Side-chain requirements for a minibinder against an ArsR-type helix-turn-helix domain

The target is an HTH ArsR-type domain-containing protein from Myxococcota, of which the sequence here may be a single domain. The chosen site spans a helix, neighbouring strands and loops, and it mixes small or nonpolar side chains with polar groups and exposed backbone. The chemical problem is to cover the nonpolar surface while leaving the polar groups with partners, whether binder or water. All structures here are computed, and each reported change in binding reflects how a predictive model rates that variant's interface, with nothing measured.

Target sequence: MPEQRSTPEHLARLLTSSIESVERLEILLHLRAHRGKSFAARSVAHALQVSSAFAEQHLAILCGRGFLTVSIGTDLLYGYQPVSAAIDAAMQEIEDLYRDRRADIVATLNSRAERDPVYVFANAFLIRKSDKKGGADG

Starting binder, a 66-residue design with two helices: SLEERLRIYRRMLGFFILLYLKYRELIRSGAAGREEIRREMEALMERLKIIEREYRKVREEEEEEQ

Structure prediction before any mutation:
């Protein structure tokens, strides 16, 4: 039933090819909500209740994929700064959909593993913790 | 183009940061050759600083042309 897809194709491609997981999307959206500021991985980890190692890895991936910039000093500081206006426009649409139709975004991300019921249940659990204001079980 | 140059620098930064994190994990886990790994990490950090400085210069040049 093709009519049951609610996520636009161009957003679905960005979600599945470059973001790949709900966990990484939530880190990205956190930084986008605070655009203009830069954060160390430990600060992101604290805010999202994940381990520092987890945050460090996903922030580096997001930087390499063109969503974040990084400053190199005493610490590595990451900030939201997509390499193109087209990416930022897509991220605005994703942010709006995640706020209003979170389950549709999660379903899109899970389409890569839809034949694995354990993975689907794990993602649903993380969604409920995120709905309670960022309680991630890391 | 500017977008393509920025993508290249971001890819390089991401790759070398991930490699740096891998080396740090090896040291923390007690891998043999810690002194050599530590020297590699220091060289990586110096390379990261160079890449980030070049990236910043590209951004600043683009902003001045506008």
């Amino acid at each position: 039933m093709p009519e049951q897809r609610s996520t636009p194709e161009h957003l679905a491609r960005l979600l599945t090819s470059s973001i790949e997981s709900v966990e990484r999307l939530e880190i990205l959206l956190h930084l986008r909500a605070h655009r203009g500021k830069s954060f160390a991985a430990r600060s992101v980890a604290h805010a999202l209740q994940v381990s520092s190692a987890f945050a460090e890895q996903h922030l580096a991936i997001l930087c390499g994929r063109g969503f974040l910039t990084v400053s190199i000093g005493t610490d590595l500081l990451y900030g939201y700064q997509p390499v193109s206006a087209a990416i930022d426009a897509a991220m605005q649409e994703i942010e709006d959909l995640y706020r209003d139709r979170r389950a549709d975004i999660v379903a899109t991300l899970n389409s890569r593993a839809e034949r694995d019921p354990v993975y689907v249940f794990a993602n649903a659990f993380l969604i409920r913790k995120s709905d309670k204001k960022g309680g991630a079980d890391g | 183009s500017l977008e393509e140059r920025l993508r290249i620098y971001r890819r390089m930064l991401g790759f070398f940061i991930l490699l740096y994190l891998k080396y740090r994990e090896l040291i923390r886990s007690g891998a043999a050759g810690r002194e050599e790994i530590r020297r590699e990490m220091e060289a990586l950090m110096e390379r990261l600083k160079i890449i980030e400085r070049e990236y910043r210069k590209v951004r600043e040049e683009e902003e001045e042309e506008q």

Each round makes one edit to the current lead, which at first is the starting binder.

Round 1. Binder Arg10, in the first helix, is changed to Asn. The arginine lies against target Cys63, Leu68, Thr69 and Val83, and hydrogen bonds to the Leu68 backbone and to Gln81 through both side chain and backbone. The variant ranks higher and becomes the current lead. Asn10 bonds to the backbone of target Cys63 and Leu68 and rests against Gly66 and Val83. Binder Arg59 gains bonds to the backbone of target Gln81 and Pro82, while binder Tyr55 loses its bond to Gln81. A short amide probably suits this exposed backbone, and may leave Arg59 room to reach the loop.

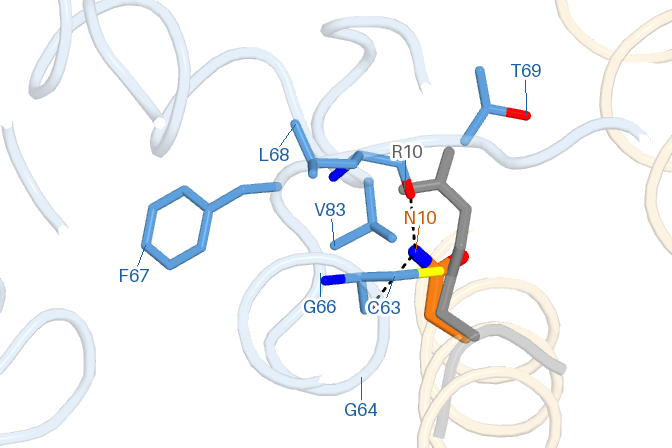
Arg10 to Asn near target Cys63, Gly66, Leu68 and Val83, with the old side chain gray, the new one orange and target residues blue. These views use one predicted model apiece and draw its polar contacts as dashes; only those that persist from model to model count as bonds in the text.

Round 2. Binder Lys49 to Arg alters a second-helix residue that rests on target Ile72. The edit is predicted to be neutral and is not kept. Arginine makes the same contact, presumably because both residues offer a long aliphatic stem.

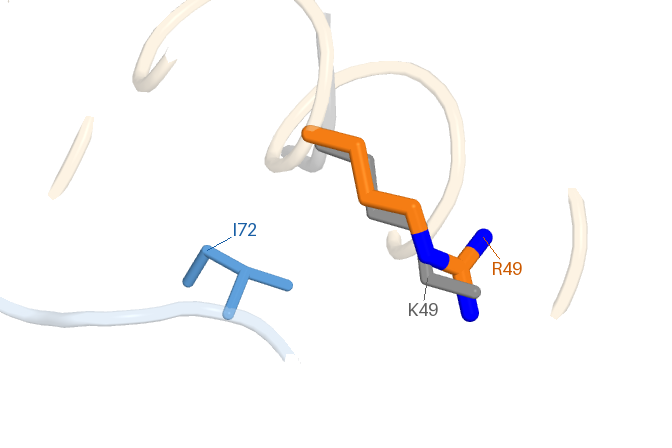
Lys49 to Arg beside target Ile72.

Round 3. Binder Leu19, a first-helix residue with no consistent target contact, becomes Glu. The variant ranks level with the current lead, which stays. Glutamate also makes no lasting contact, so the added charge seems to fall outside the interface.

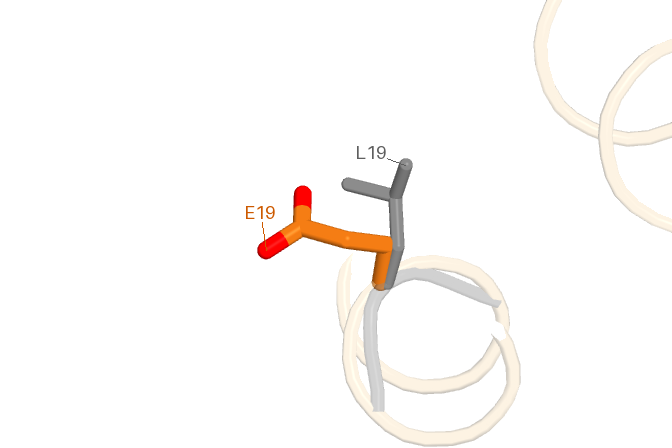
Leu19 to Glu, with no target residue near enough to draw.

Round 4. The edit is binder Arg7 to Phe, at a first-helix position that leans on target Val83. Performance in silico is essentially unchanged, and Arg7 stays. The ring keeps the Val83 contact and reaches target Ile87, but the extra nonpolar contact brings no evident gain.

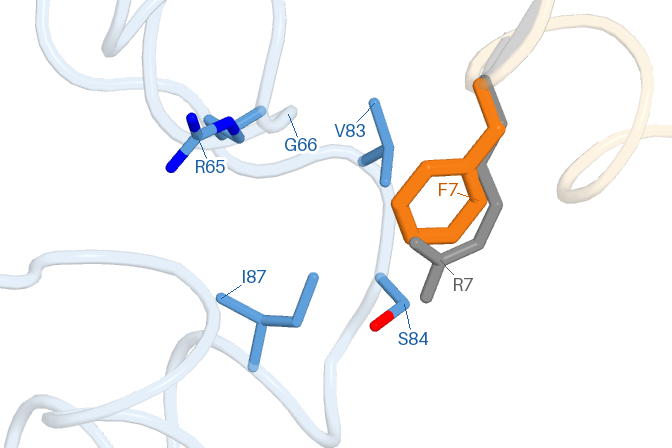
Arg7 to Phe near target Val83, Ser84 and Ile87.

Round 5. Binder Leu13, which sits against Val70 on a target strand, is changed to Glu. The variant ranks far lower and is discarded. The model cannot place this binder with confidence, so no new contacts can be assigned. A likely cause is that a carboxylate pressed against valine would shed water without gaining a polar partner.

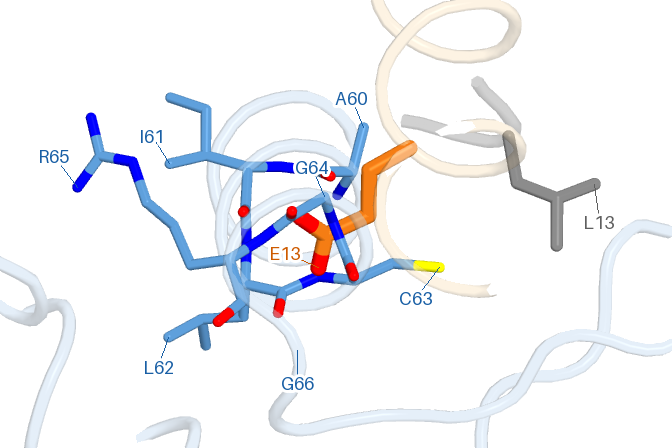
Leu13 to Glu, with the variant overlaid on the earlier design's pose and target Ala60 to Gly66 drawn.

Round 6. Binder Gly14 to His puts a side chain where the first helix only grazes target Ala60 and Gly64. This variant underperforms by a wide margin in silico and is dropped. Histidine presses on target Ala60, Ile61 and Gly64, and the pose shifts. Binder Leu18 loses its hold on target Gln57, Ala60 and Ile61, although binder Ile17, Tyr20 and Arg24 find new partners in target Cys63, Leu76 and Asp75, respectively. Glycine appears to allow a close approach of the helices that a bulky ring prevents.

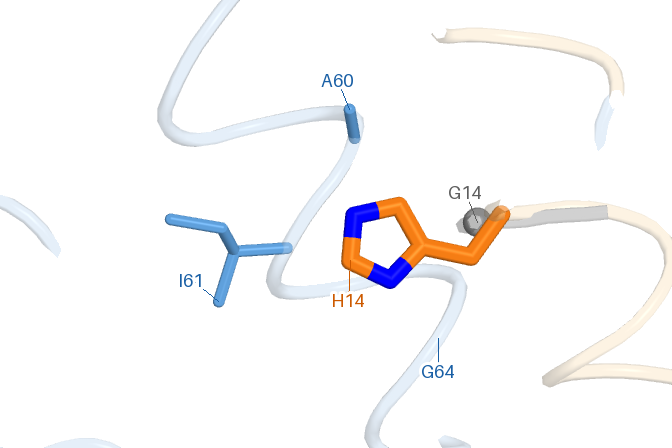
Gly14 to His beside target Ala60, Ile61 and Gly64.

Round 7. Binder Lys49, in contact with target Ile72, is shortened to Ser. The ranking holds steady and the lysine is retained. Serine only brushes Ile72, which, together with the arginine result, suggests that neither length nor charge matters much here.

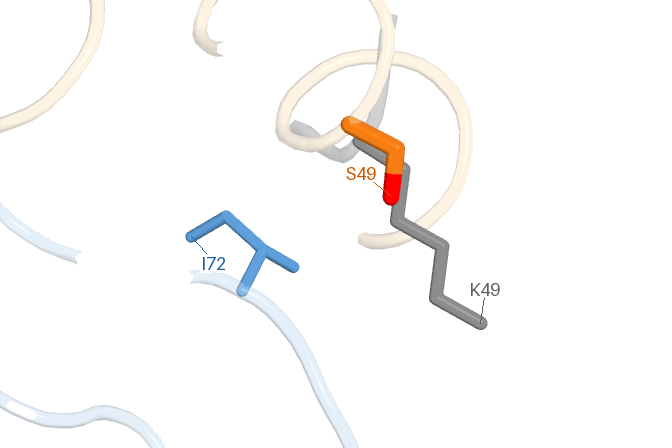
Lys49 to Ser beside target Ile72.

Round 8. Binder Leu48, another second-helix residue lying on target Ile72, becomes His. The edit is predicted to be strongly deleterious and is rejected. Histidine still meets Ile72, but binder Glu52 loses that contact and binder Leu18 comes away from target Gln57 and Ile61. New contacts from binder Phe16, Ile17 and Tyr20, to target Ile72, Cys63 and Leu76 respectively, do not compensate. The flat, polar ring probably fits this nonpolar spot less well than leucine and disturbs the seating of both helices.

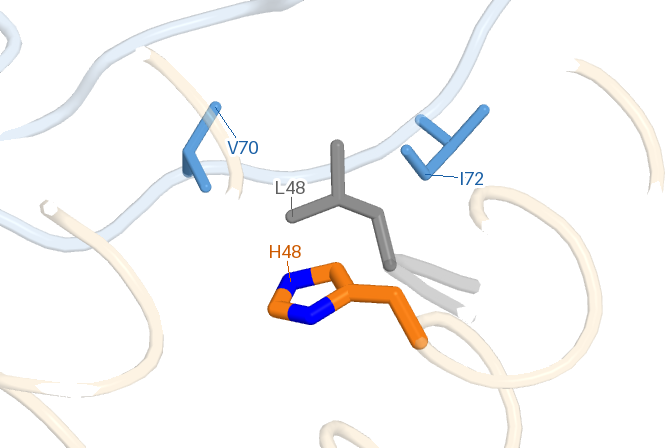
Leu48 to His near target Val70 and Ile72.

Round 9. Binder Glu3 to Asp shortens a residue that touches target Ser84 from the start of the first helix. The variant ranks alongside the current lead and does not replace it. Aspartate merely skims target Val83 and Ser84, and binder Arg59 loses its bond to the Gln81 backbone. Neither that bond nor the reach of Glu3 seems essential.

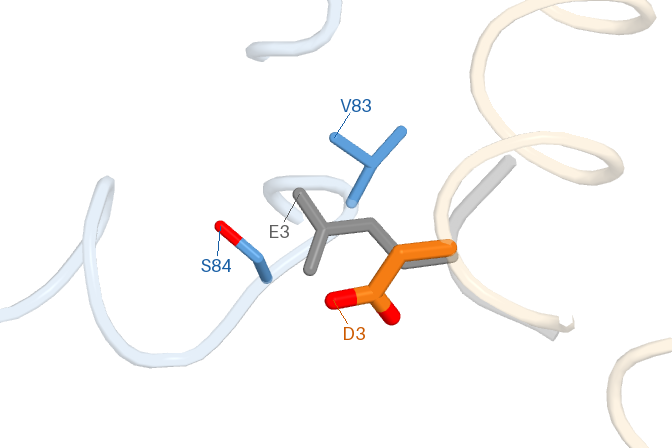
Glu3 to Asp near target Val83 and Ser84.

Round 10. Binder Arg7, resting on target Val83, is changed to Leu. The predicted effect is neutral, so arginine remains. Leucine makes only glancing contact with target Gly64, Arg65, Gly66 and Val83, and binder Asn10 slips off Val83. Since charged, aromatic and aliphatic residues perform alike, position 7 probably contributes little.

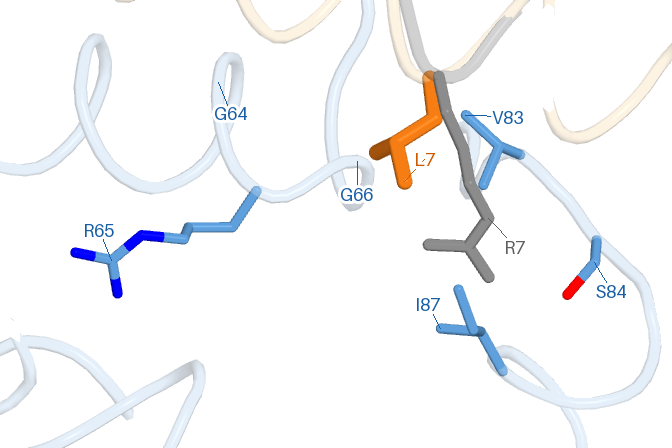
Arg7 to Leu near target Gly64, Arg65, Gly66 and Val83.

Round 11. The edit is binder Ile17 to Arg, where the first helix nestles among target Ala60, Val70, Leu76 and Tyr78. The variant ranks far below the current lead and is set aside. No reliable bound arrangement emerges. Isoleucine occupies a largely nonpolar patch between the target's helix and strands, where a long, charged side chain would probably be both crowded and poorly solvated.

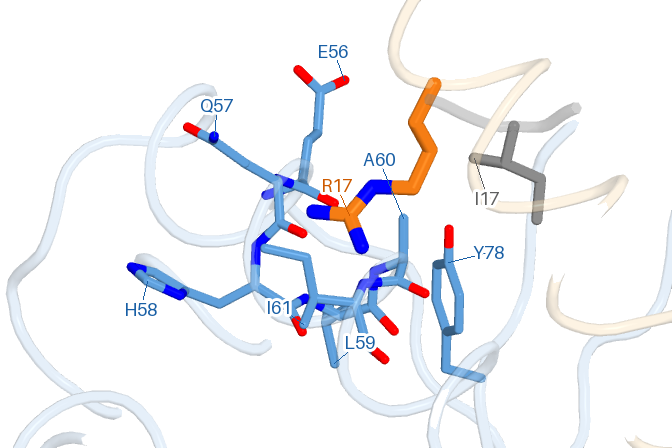
Ile17 to Arg, with the variant overlaid on the earlier design's pose near target Glu56, Ala60, Ile61 and Tyr78.

Round 12. Binder Glu3, next to target Ser84, becomes Pro. The variant performs on a par with the current lead in silico and is not adopted. Proline keeps the Ser84 contact. It is often tolerated in the first turn of a helix, and the acidic group appears dispensable.

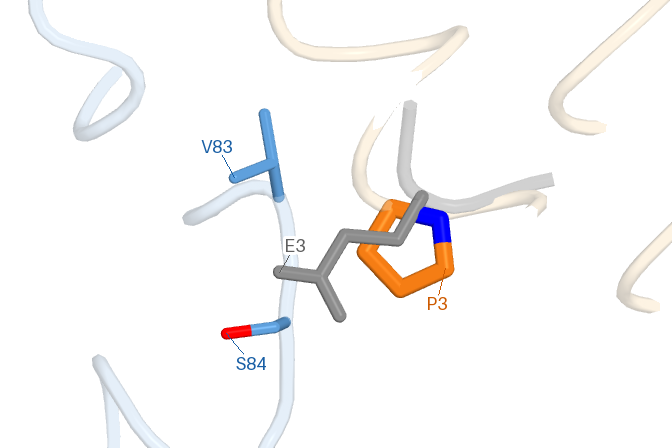
Glu3 to Pro near target Val83 and Ser84.

Round 13. Binder Glu62, near the end of the second helix and without a persistent target contact, is changed to Tyr. The edit is predicted to be beneficial, and this design, carrying Asn10 and Tyr62, becomes the current lead. Tyrosine itself only grazes target Val83 and Ser84. However, binder Arg59 now lies against Val83 and bonds to its backbone, and binder Glu3 also reaches it. Binder Leu6 and Asn10 leave Val83, and binder Tyr55 leaves target Thr69. The benefit may be indirect, with the ring, or the loss of a nearby negative charge, helping Arg59 settle on the loop.

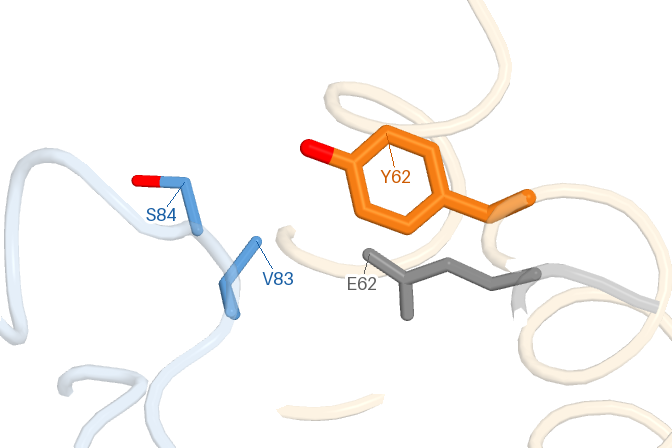
Glu62 to Tyr near target Val83 and Ser84.

Round 14. Binder Lys49 to Arg is tried in the Tyr62 background, where the lysine still touches target Ile72. The variant ranks about the same and is not carried forward. Arginine preserves the contact, consistent with a permissive position.

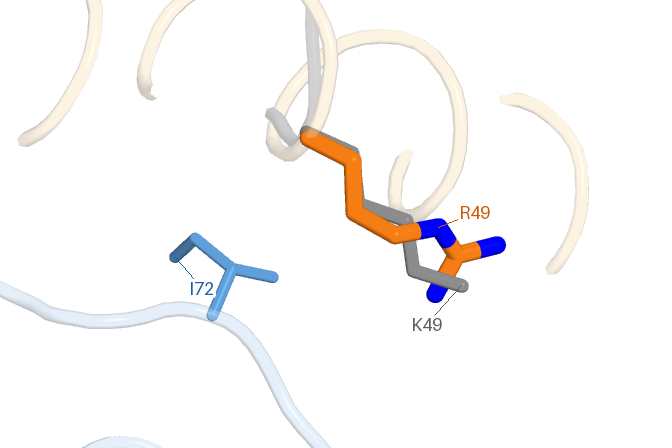
Lys49 to Arg next to target Ile72.

Round 15. Binder Asn10, which bonds to the backbone of target Cys63 and Leu68 and lies on Gly66, is returned to Arg. The variant underperforms in silico, and Asn10 stays. Arginine recovers its original contacts, including those with target Leu68 and Gln81, and binder Tyr55 and Arg59 gain bonds to target Thr69. Meanwhile binder Glu3 leaves target Val83, Lys49 leaves target Ile72, and Glu52 loses its bond to the Ile72 backbone. Asparagine is thus preferred with or without Tyr62, possibly because its fit to the backbone matters more than arginine's wider reach.

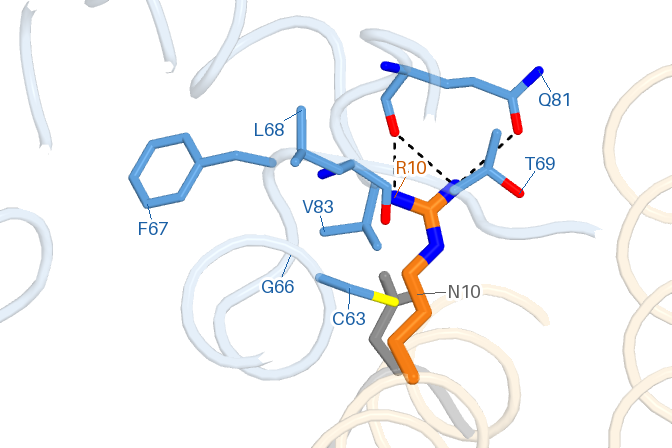
Asn10 to Arg among target Cys63, Gly66, Leu68, Thr69, Gln81 and Val83.

Round 16. Binder Ile50, on the second helix with no regular target contact, becomes Glu. The ranking scarcely moves and isoleucine is retained. Glutamate likewise stays clear of the target, which probably explains the indifference.

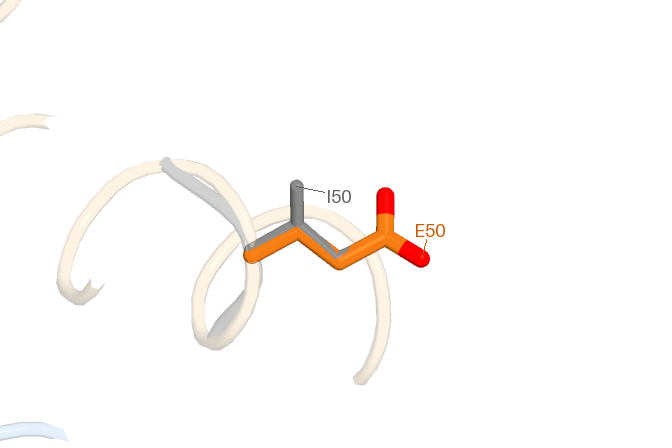
Ile50 to Glu, with no target residue close enough to show.

Round 17. Binder Leu19 to Glu is applied to the current lead, in which the leucine still has no stable target contact. The edit is predicted to be neutral and is left out. Glutamate finds no partner on the target, and although binder Tyr55 regains contact with target Thr69, no advantage follows.

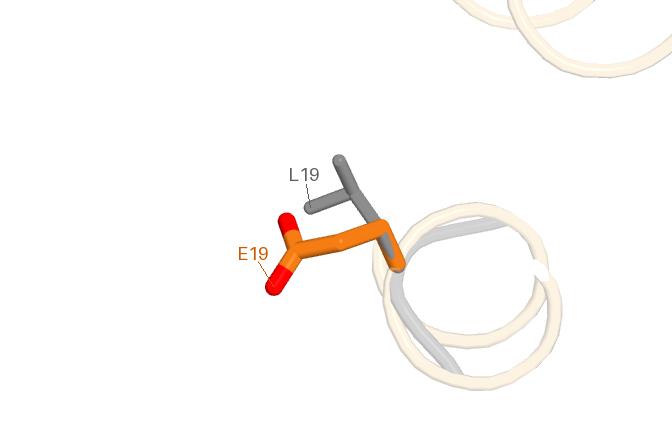
Leu19 to Glu, with the old binder overlaid on the new pose and no target residue within drawing range.

Round 18. Binder Ile37, a second-helix residue that does not steadily engage the target, is changed to Lys. The two designs rank together, and the current lead stands. Lysine also lies outside the interface, where its charge is presumably solvated.

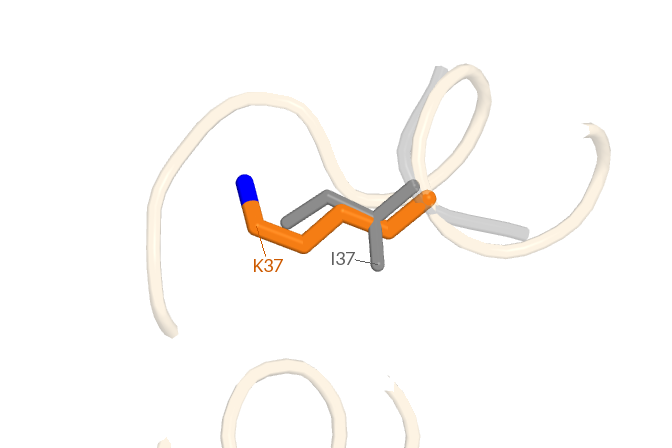
Ile37 to Lys, with no target residue near enough to appear.

Round 19. Binder Glu54 to Lys reverses the charge of a second-helix residue lacking sustained target contact. Performance in silico is comparable, and Glu54 is kept. Lysine gains no lasting contact either, so the target seems insensitive to charge at this position.

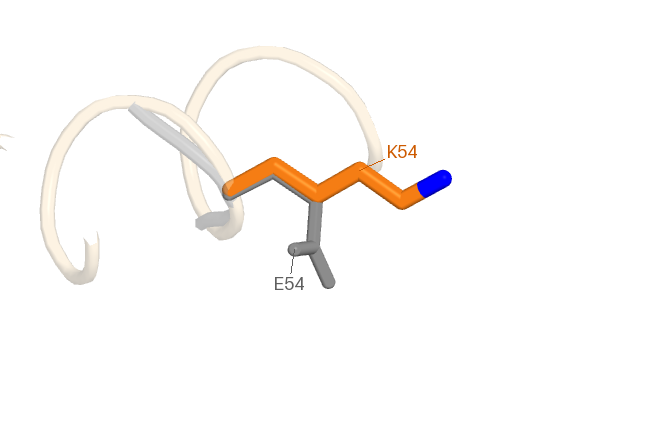
Glu54 to Lys, with the old binder overlaid on the new pose and no target residue close enough to draw.

The best design overall is the lead from round 13, which combines Arg10 to Asn with Glu62 to Tyr. It ranks far higher than the starting binder, and its interface is predicted with confidence.

Final binder: SLEERLRIYNRMLGFFILLYLKYRELIRSGAAGREEIRREMEALMERLKIIEREYRKVREEYEEEQ

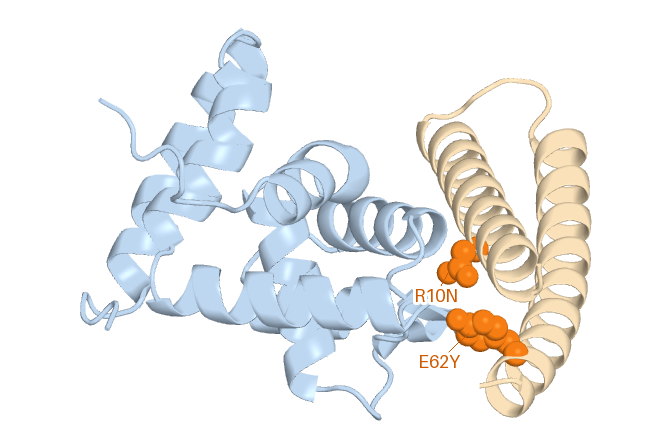
The whole final complex, with the target pale blue, the binder pale orange and the side chains that differ from the start as orange spheres.

The predictions favor a nonpolar centre, with binder Leu13 on target Val70, Ile17 among target Ala60, Val70 and Leu76, and Leu48 on target Ile72. Binder Leu18 extends this surface over target Gln57, Ala60 and Ile61, and Gly14 seems to supply the clearance for close packing. The edits to avoid are those that put a charge at binder position 13 or 17, a polar ring at 48 or a bulky side chain at 14.

Around that centre, the predictions favor hydrogen bonds to the target's exposed backbone. Binder position 10 does better with a short amide, bonded to Cys63 and Leu68, than with arginine. Tyrosine is preferred to glutamate at position 62, perhaps because it helps binder Arg59 engage target Pro82 and Val83. The modelled interface also includes a salt bridge from binder Arg24 to target Glu56, and hydrogen bonds from binder Glu52 to target Ile72, Tyr55 to target Gln81, and Arg56 to target Thr69, Val70 and Ser71, though none of these binder residues is tested by an edit. Binder positions 3, 7 and 49 touch the target yet accept varied side chains, while 19, 37, 50 and 54 lie off the interface and take the charges tried with little predicted effect on binding.